# Binding the strand edge of HypA with a minibinder

An exposed β-strand offers backbone hydrogen bonds to a partner, but the side chains around it pose a mixed chemical problem. On the hydrogenase maturation factor HypA from Planctomycetota, this strand runs from a group of leucines into a glutamate-rich stretch, beside a partly polar helix. A binder has to accommodate both oily and charged surfaces within a short distance.

Target sequence, possibly one domain of the protein: MHESAVAMSVVEQILAEAQKHNARPKSARISCGQLNALNDEAMLVAFEAAAMGTPCEGVTLSIEHKPLRTQCKSCGQSFDYDIYSGMCPGCGGEDFSFEADAPLLLEEIELEQDGPDESDAAKKDPRQE

Starting 68-residue minibinder: QIIEIKEKDDYIVIKSREEDEDGPYTIIIYYDKNKKEILGYIIIYKNKKGNIIVDYNFEFFFELLKKQ

Structure prediction before any mutation:
């Protein structure tokens, strides 16, 4: 399953970053396009399965679906593609040209260090003083 | 300021510590030796909660990881 392979790759990268920074993973965000879109439910299930028994267990995965800019070949109107409609909102035509659809990307990982360490108190906010 | 340069078979990895209006950050640039262009970069910083944020600017990031 496509989502299973993606989930395993994302978990592997999260674990690598967590180990590198000696921190716990908290969240991650990935993105994809409209024509090669991930199914959200399948992706989240696959991620939970791949994360089970690892430090990624309980990490929040977010999936961003980037818009696909589209132009109707019949009337020339530009719009964001709606895979569930399939029609130009201006004229009802079904013949489109597309810009490049967004690829599958890992966008961001958030890692959390347990508790404040002494450098946090020293570095950051002298307002208590 | 550049902290580290690692040379691989197909690319160069350049790690730098930088600072902007929002504070310090680390940037890791992946440079393609054959095409002489930047493949992508990673930005690492702490957010207001003190959490480490790793932001990727890579079109082909998963492909590079498979070669590691």
């Amino acid at each position: 399953m496509h989502e299973s392979a993606v989930a395993m790759s994302v978990v592997e990268q999260i674990l690598a970053e967590a180990q590198k920074h000696n921190a716990r993973p908290k969240s991650a965000r990935i993105s994809c396009g409209q024509l090669n879109a991930l199914n959200d439910e399948a992706m989240l299930v696959a991620f939970e399965a791949a994360a089970m028994g690892t430090p990624c267990e309980g990490v929040t995965l977010s999936i961003e679906h980037k818009p696909l800019r589209t132009q109707c070949k019949s009337c020339g109107q530009s719009f964001d593609y709606d895979i569930y409609s399939g029609m130009c909102p201006g004229c009802g035509g079904e013949d489109f040209s597309f810009e490049a659809d967004a690829p599958l990307l890992l966008e961001e990982i958030e890692l959390e260090q347990d508790g404040p360490d002494e450098s946090d108190a020293a570095k950051k906010d002298p307002r208590q003083e | 300021q550049i902290i580290e340069i690692k040379e691989k078979d197909d690319y160069i990895v350049i790690k730098s510590r930088e600072e902007d209006e929002d504070g310090p950050y680390t940037i890791i640039i992946y440079y393609d030796k054959n095409k002489k262009e930047i493949l992508g970069y990673i930005i690492i910083y702490k957010n207001k909660k003190g959490n480490i944020i790793v932001d990727y600017n890579f079109e082909f990031f998963f492909e590079l990881l498979k070669k590691q």

All structures and effects on binding described here come from computation, not experiment.

The binder's fifth strand pairs with HypA E107, I109 and L111, and the helix that follows lies near HypA L104 to L106. Each mutant is made from the baseline, the best design so far, and compared with it. Changes are always in the binder, and target residues are marked as HypA or target.

## The paired strand and its surroundings

The first mutant combines Y25W, Y56F and E59P. Y56 hydrogen-bonds to HypA Q13 and E17, E59 grazes target P103 and L105, and Y25 has no lasting contact. Predicted affinity rises, and all three changes enter the baseline. F56 gives up the side-chain hydrogen bonds but keeps its backbone pairing and rests against HypA E17, L106, E107 and I109. The hydroxyl therefore seems dispensable, although the gain cannot be assigned to one change.

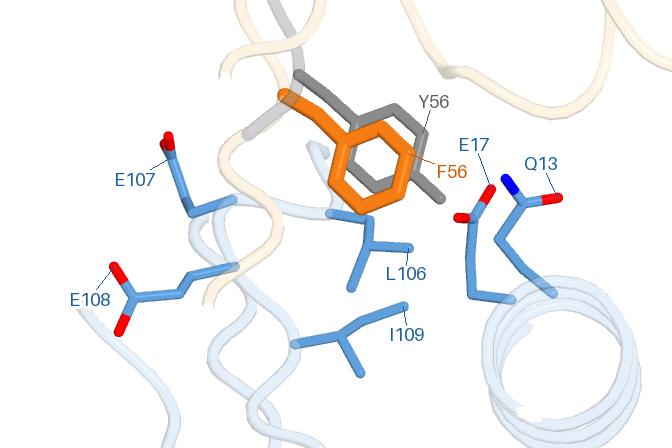
Y56F, with the old side chain in gray, the new one in orange, and target residues including Q13, E17 and L106 in blue. In every panel, a dashed line is a polar contact in that particular model; a bond that most other predictions lack is treated as absent in the text.

Next come W25Y, V54I and D55K. V54 pairs through its backbone with HypA I109, D55 sits against the like-charged target E108, and W25 is off the interface. Computed binding is about level, so the baseline stays. I54 reaches HypA E17 and L111, and K55 lies against target E108. The binder also shifts and N47 loses a hydrogen bond to target E110, which may offset any local benefit.

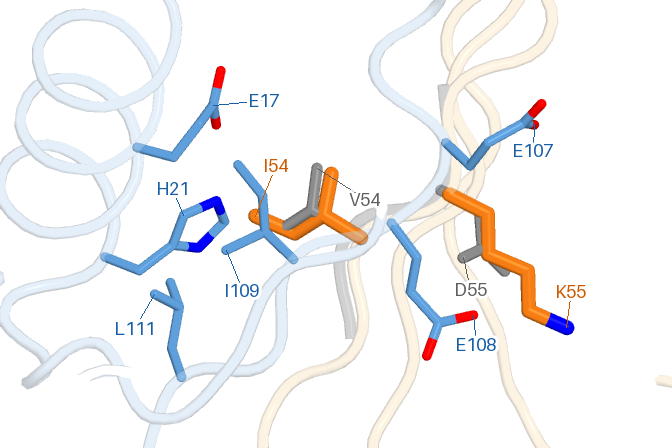
V54I and D55K beside HypA E17, E108, I109 and L111.

P24Q, K46N and D55N replace a proline without a steady partner, a lysine hydrogen-bonded to HypA Q113, and the aspartate beside target E108. This mutant comes out far behind in the prediction. N55 hydrogen-bonds to HypA E108, but N46 hardly reaches target Q113, and both N47 and N51 lose their bonds to target E110. Those losses probably outweigh the gains, which include a backbone bond from G50 to HypA Q113.

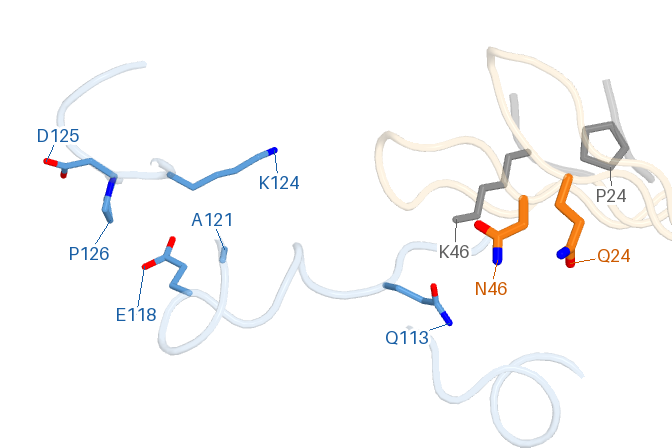
K46N and P24Q with HypA Q113, E118, K124 and P126.

In the mutant with D22F, I44Q and F61I, the original I44 leans on HypA H21, F61 lies on target S9 and L104, and D22 has no stable contact. Computed binding goes down. Q44 and I61 only brush the target, while F22 and D20 pick up P126 and R127 in the HypA tail. These tail contacts appear to be a poor exchange for nonpolar packing at the main site.

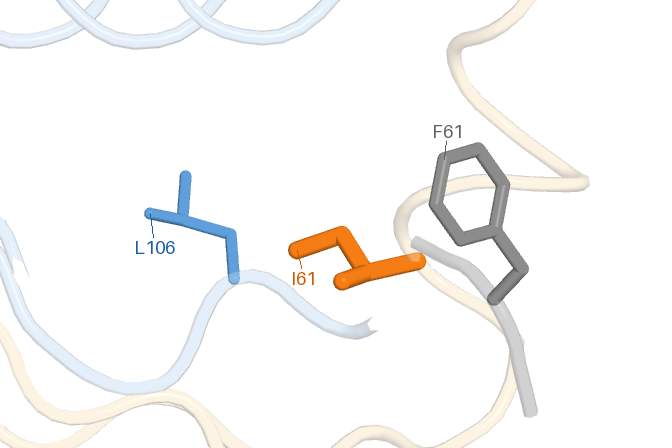
F61I near HypA L106, with the old binder overlaid on the new pose.

R17E, N51I and F56M are tried together. Binder R17 grazes HypA K124, N51 hydrogen-bonds to target E110 and touches L111 and E112, and F56 sits between the target's strand and helix. Predicted affinity falls sharply. The binder cannot be placed reliably, so there are no new contacts to explain the result.

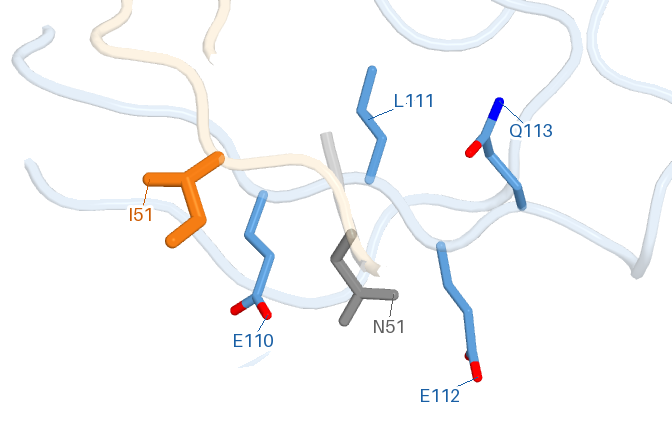
N51I overlaid on the earlier design's pose, beside HypA E110 to Q113.

Another mutant carries K46V, I53R and D55K. K46 bonds to HypA Q113, I53 lies across target E108 and E110, and D55 adjoins the first of those glutamates. Computed binding goes far down, even though R53 forms salt bridges with both. V46 makes a backbone bond to HypA A122, and K55 stays against target E108. Exposed salt bridges may not repay the loss of a strand-favoring isoleucine, but the contacts alone do not explain the drop.

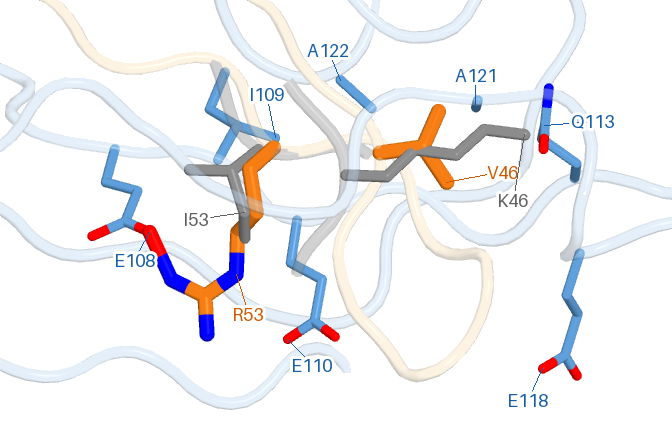
K46V and I53R with HypA E108, E110, Q113 and A122.

## The helix and loops flanking the strand

P24A and D55S accompany F62K. F62 covers HypA S9, V10 and L106, D55 neighbors target E108, and P24 has no regular partner. The mutant lands far behind in the prediction. K62 meets only HypA P103, S55 scarcely touches the target, and N47 and N51 lose contacts as the binder moves. Putting a charge in place of a ring on a largely nonpolar patch is a likely cause.

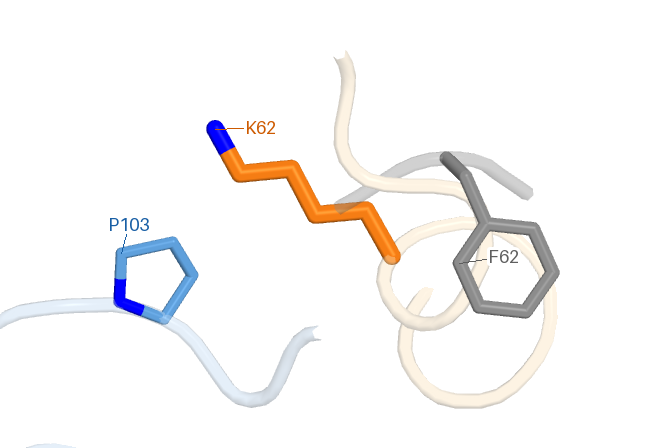
F62K near HypA P103, with the old binder superimposed on the new pose.

K46T, K48N and F56M replace the lysines that meet HypA Q113 and Q128, along with the ring that touches target E17, L106, E107 and I109. Predicted affinity falls. Neither T46 nor N48 holds a contact. M56 keeps the backbone bond but packs only against HypA L106 and I109, suggesting that a flexible chain fills this space less well than a ring.

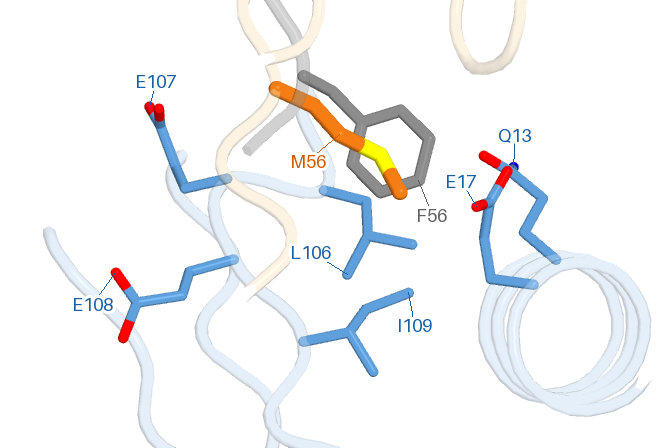
F56M among HypA E17, L106, E107 and I109.

G23F, K48S and F58I all lie in loops. K48 rests on HypA Q128, while G23 and F58 skim target K124 and L105, respectively. Computed binding goes down steeply. F23 and S48 find no steady partner, I58 still skims HypA L105, and the binder shifts. Such modest contact changes leave the size of the loss unexplained.

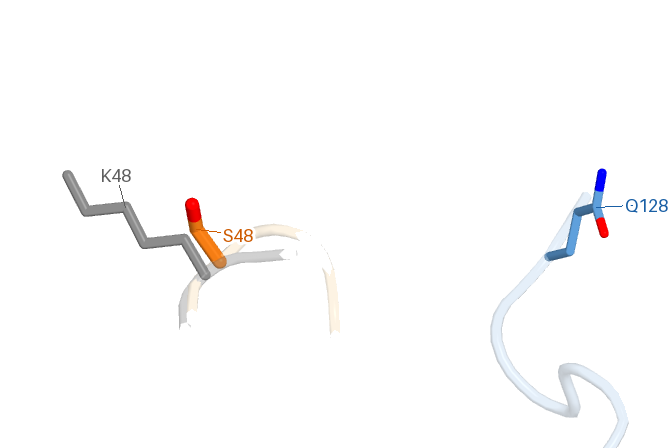
K48S with HypA Q128.

With N51R, F58R and F60M, the residues replaced are the asparagine bonded to HypA E110 and two rings at the fringe of target L105. The prediction puts this mutant far behind. R51 makes a salt bridge to HypA E110 but also approaches the positive target K26, and R58 and M60 lose touch with the target. Repulsion may undercut the new ion pair, though the loop changes could matter as much.

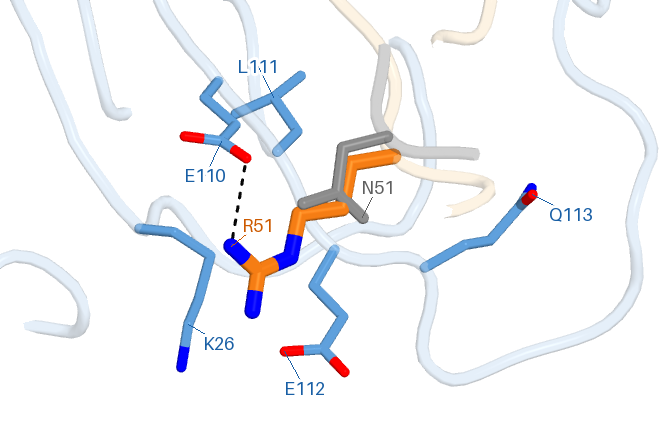
N51R beside HypA K26, E110 and E112.

V54I and D55K return, now with F60S. V54 pairs with HypA I109, D55 faces target E108, and F60 lightly touches target L104 and L105. Predicted affinity rises strongly, and this mutant becomes the baseline. I54 adds packing on HypA E17 and L111, and K55 removes a like-charge pairing. The binder resettles so that F61 makes a backbone bond to target L104, L64 meets target L106, and Q68 meets target Q13. The same strand changes gave no gain alongside W25Y, so F60S may enable this fit, although keeping W25 could also contribute.

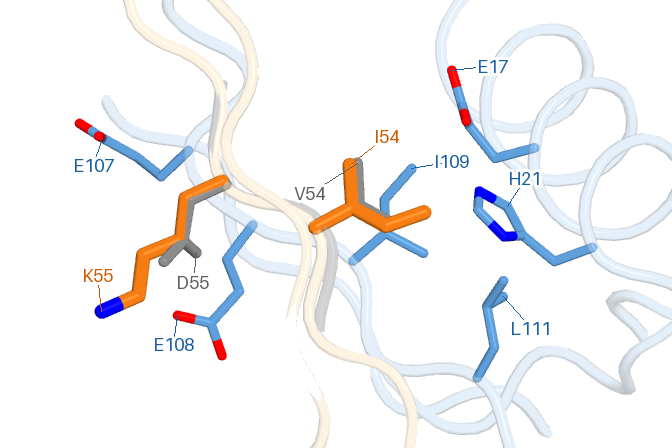
V54I and D55K with HypA E17, H21, E108 and L111.

## Around the target's leucines and helix

P59K, F62E and L64Y are made on this new baseline. P59 grazes HypA P103 and L105, F62 lies against target M1 and L104, and L64 against target L106. Computed binding goes down a long way. K59 remains peripheral, E62 has no stable contact, and Y64 hydrogen-bonds to HypA Q13 and E17. The new polar bonds apparently cannot replace the lost cover over the leucines.

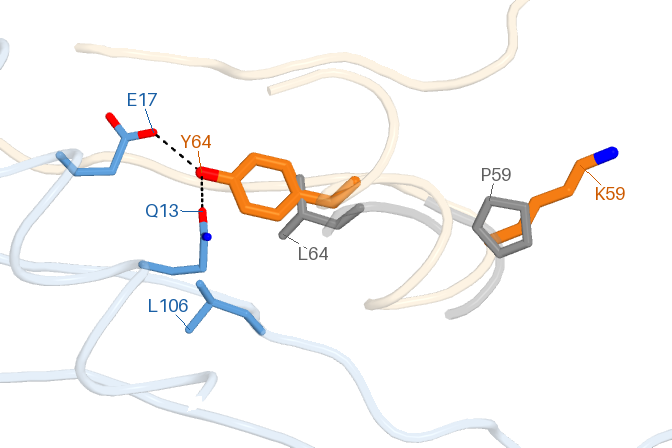
L64Y and P59K with HypA Q13, E17 and L106.

K55R, F56Y and K67L alter the lysine on HypA E108, the ring on target E17, L106 and I109, and a lysine outside the interface. Predicted affinity is essentially unchanged, and the baseline is kept. R55 gains a salt bridge with HypA E108 but nears target R29, while Y56 hydrogen-bonds to target Q13 and E17. Repulsion and the cost of shedding water may cancel these gains.

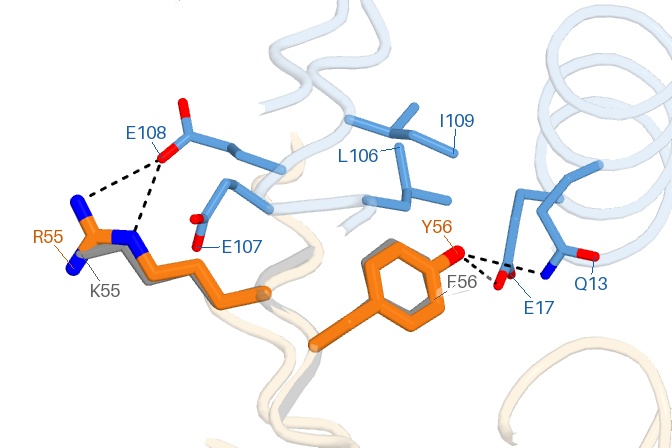
F56Y and K55R near HypA Q13, E17 and E108.

The next mutant has F58Y, S60F and F61W. F58 and S60 only brush the target, whereas F61 nestles among HypA S9, V10 and L104 to L106. It finishes far behind in the prediction. W61 retains only target L104, F60 takes up target L106, and F62, L64 and Q68 lose packing. The larger ring may not fit, or bulk at position 60 may displace the helix.

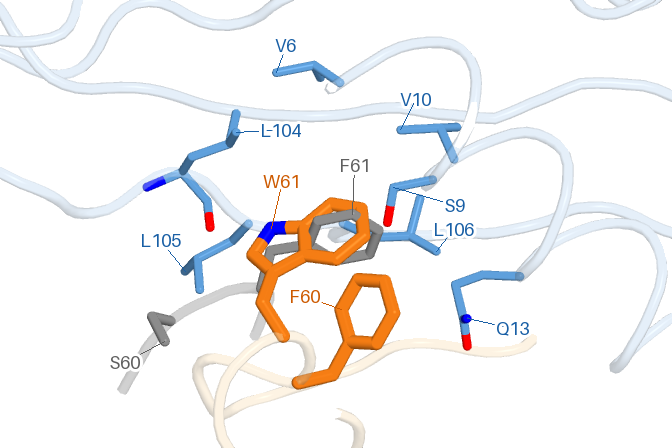
F61W and S60F with HypA S9, V10 and L104 to L106.

I53L, F61Y and L65H change the isoleucine over HypA E108 and E110, the ring among the target leucines, and a leucine just reaching target S9 and Q13. There is a large fall in predicted affinity. L53 keeps the same neighbors, but neither Y61 nor H65 stays in contact. The mostly nonpolar site of F61 plausibly has no place for a hydroxyl.

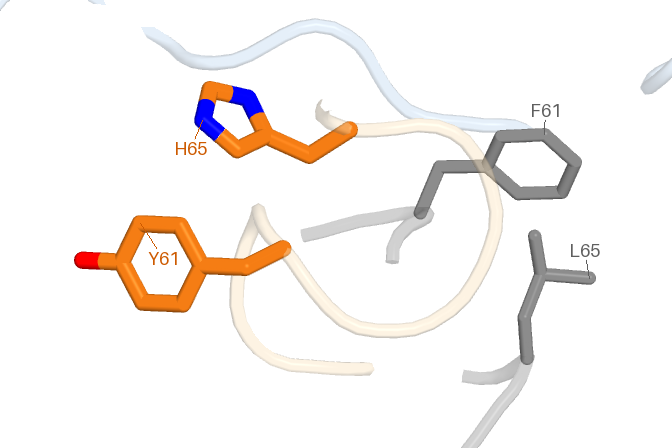
F61Y and L65H, with the old binder overlaid on the new pose and no target residue near enough to draw.

N51M, I53S and F61V replace the asparagine bonded to HypA E110, the isoleucine spanning target E108 and E110, and the ring on target L104 to L106. Computed binding goes down heavily. M51 touches HypA K26 and E110 without a hydrogen bond, and S53 bonds to target E108. V61 loses contact, and F62 leaves target L104. Valine is probably too short to anchor the helix, though the strand changes may share the blame.

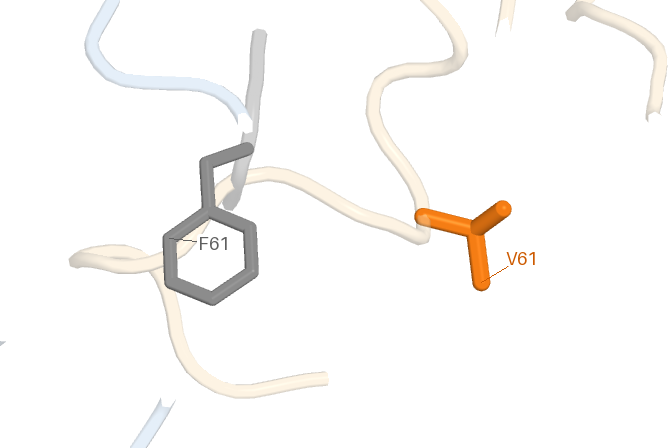
F61V, with the old binder superimposed on the new pose and no target residue within drawing range.

F56Y is also tried with P59E and S60W. F56 rests on HypA E17, L106 and I109, while P59 and S60 skim the surface around target P103 and L105. This mutant comes out far behind in the prediction. Y56 bonds to HypA Q13 and E17, E59 stays marginal, and W60 finds no partner. F61 loses target S9 and V10 and its backbone bond to target L104. Because F56Y was tolerated earlier, the loop changes are the likelier cause.

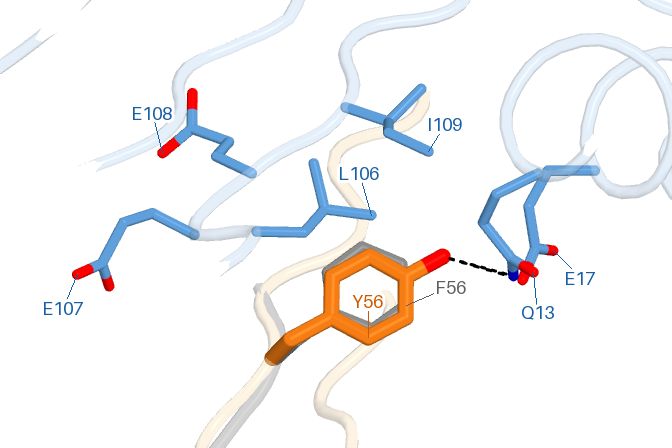
F56Y among HypA Q13, E17, L106 and I109.

## The interface as a whole

The best design carries Y25W, V54I, D55K, Y56F, E59P and F60S. Its predicted affinity is far above that of the start, and its interface is modelled with confidence.

Final sequence: QIIEIKEKDDYIVIKSREEDEDGPWTIIIYYDKNKKEILGYIIIYKNKKGNIIIKFNFPSFFELLKKQ

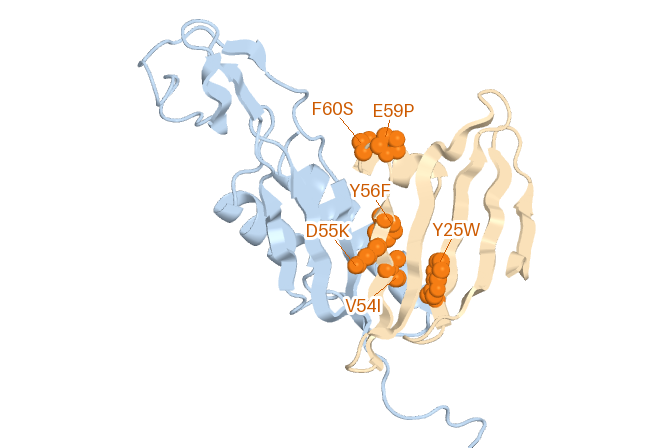
The final complex, with HypA in pale blue, the binder in pale orange, and side chains that differ from the start as orange spheres.

The predictions favor a strand whose residues 52, 54 and 56 pair with the backbone of HypA L111, I109 and E107. The preferred side chains are a hydrogen-bonding asparagine at 51, isoleucines at 52 to 54, lysine or arginine at 55, and phenylalanine or tyrosine at 56. Beyond the strand, they favor proline at 59 and a small serine at 60, leading into F61, F62 and L64, which cover the target's leucines. Position 61 looks especially selective, since every mutant with a smaller, larger or more polar residue there falls behind.

The predictions argue against charge at 62, bulky rings at 60, and giving up nonpolar packing for extra hydrogen bonds. Mutants with arginine at 51 or 53 also fare poorly, despite forming salt bridges to the target's glutamates. Because the changes come in groups, each of these single-position preferences remains an inference.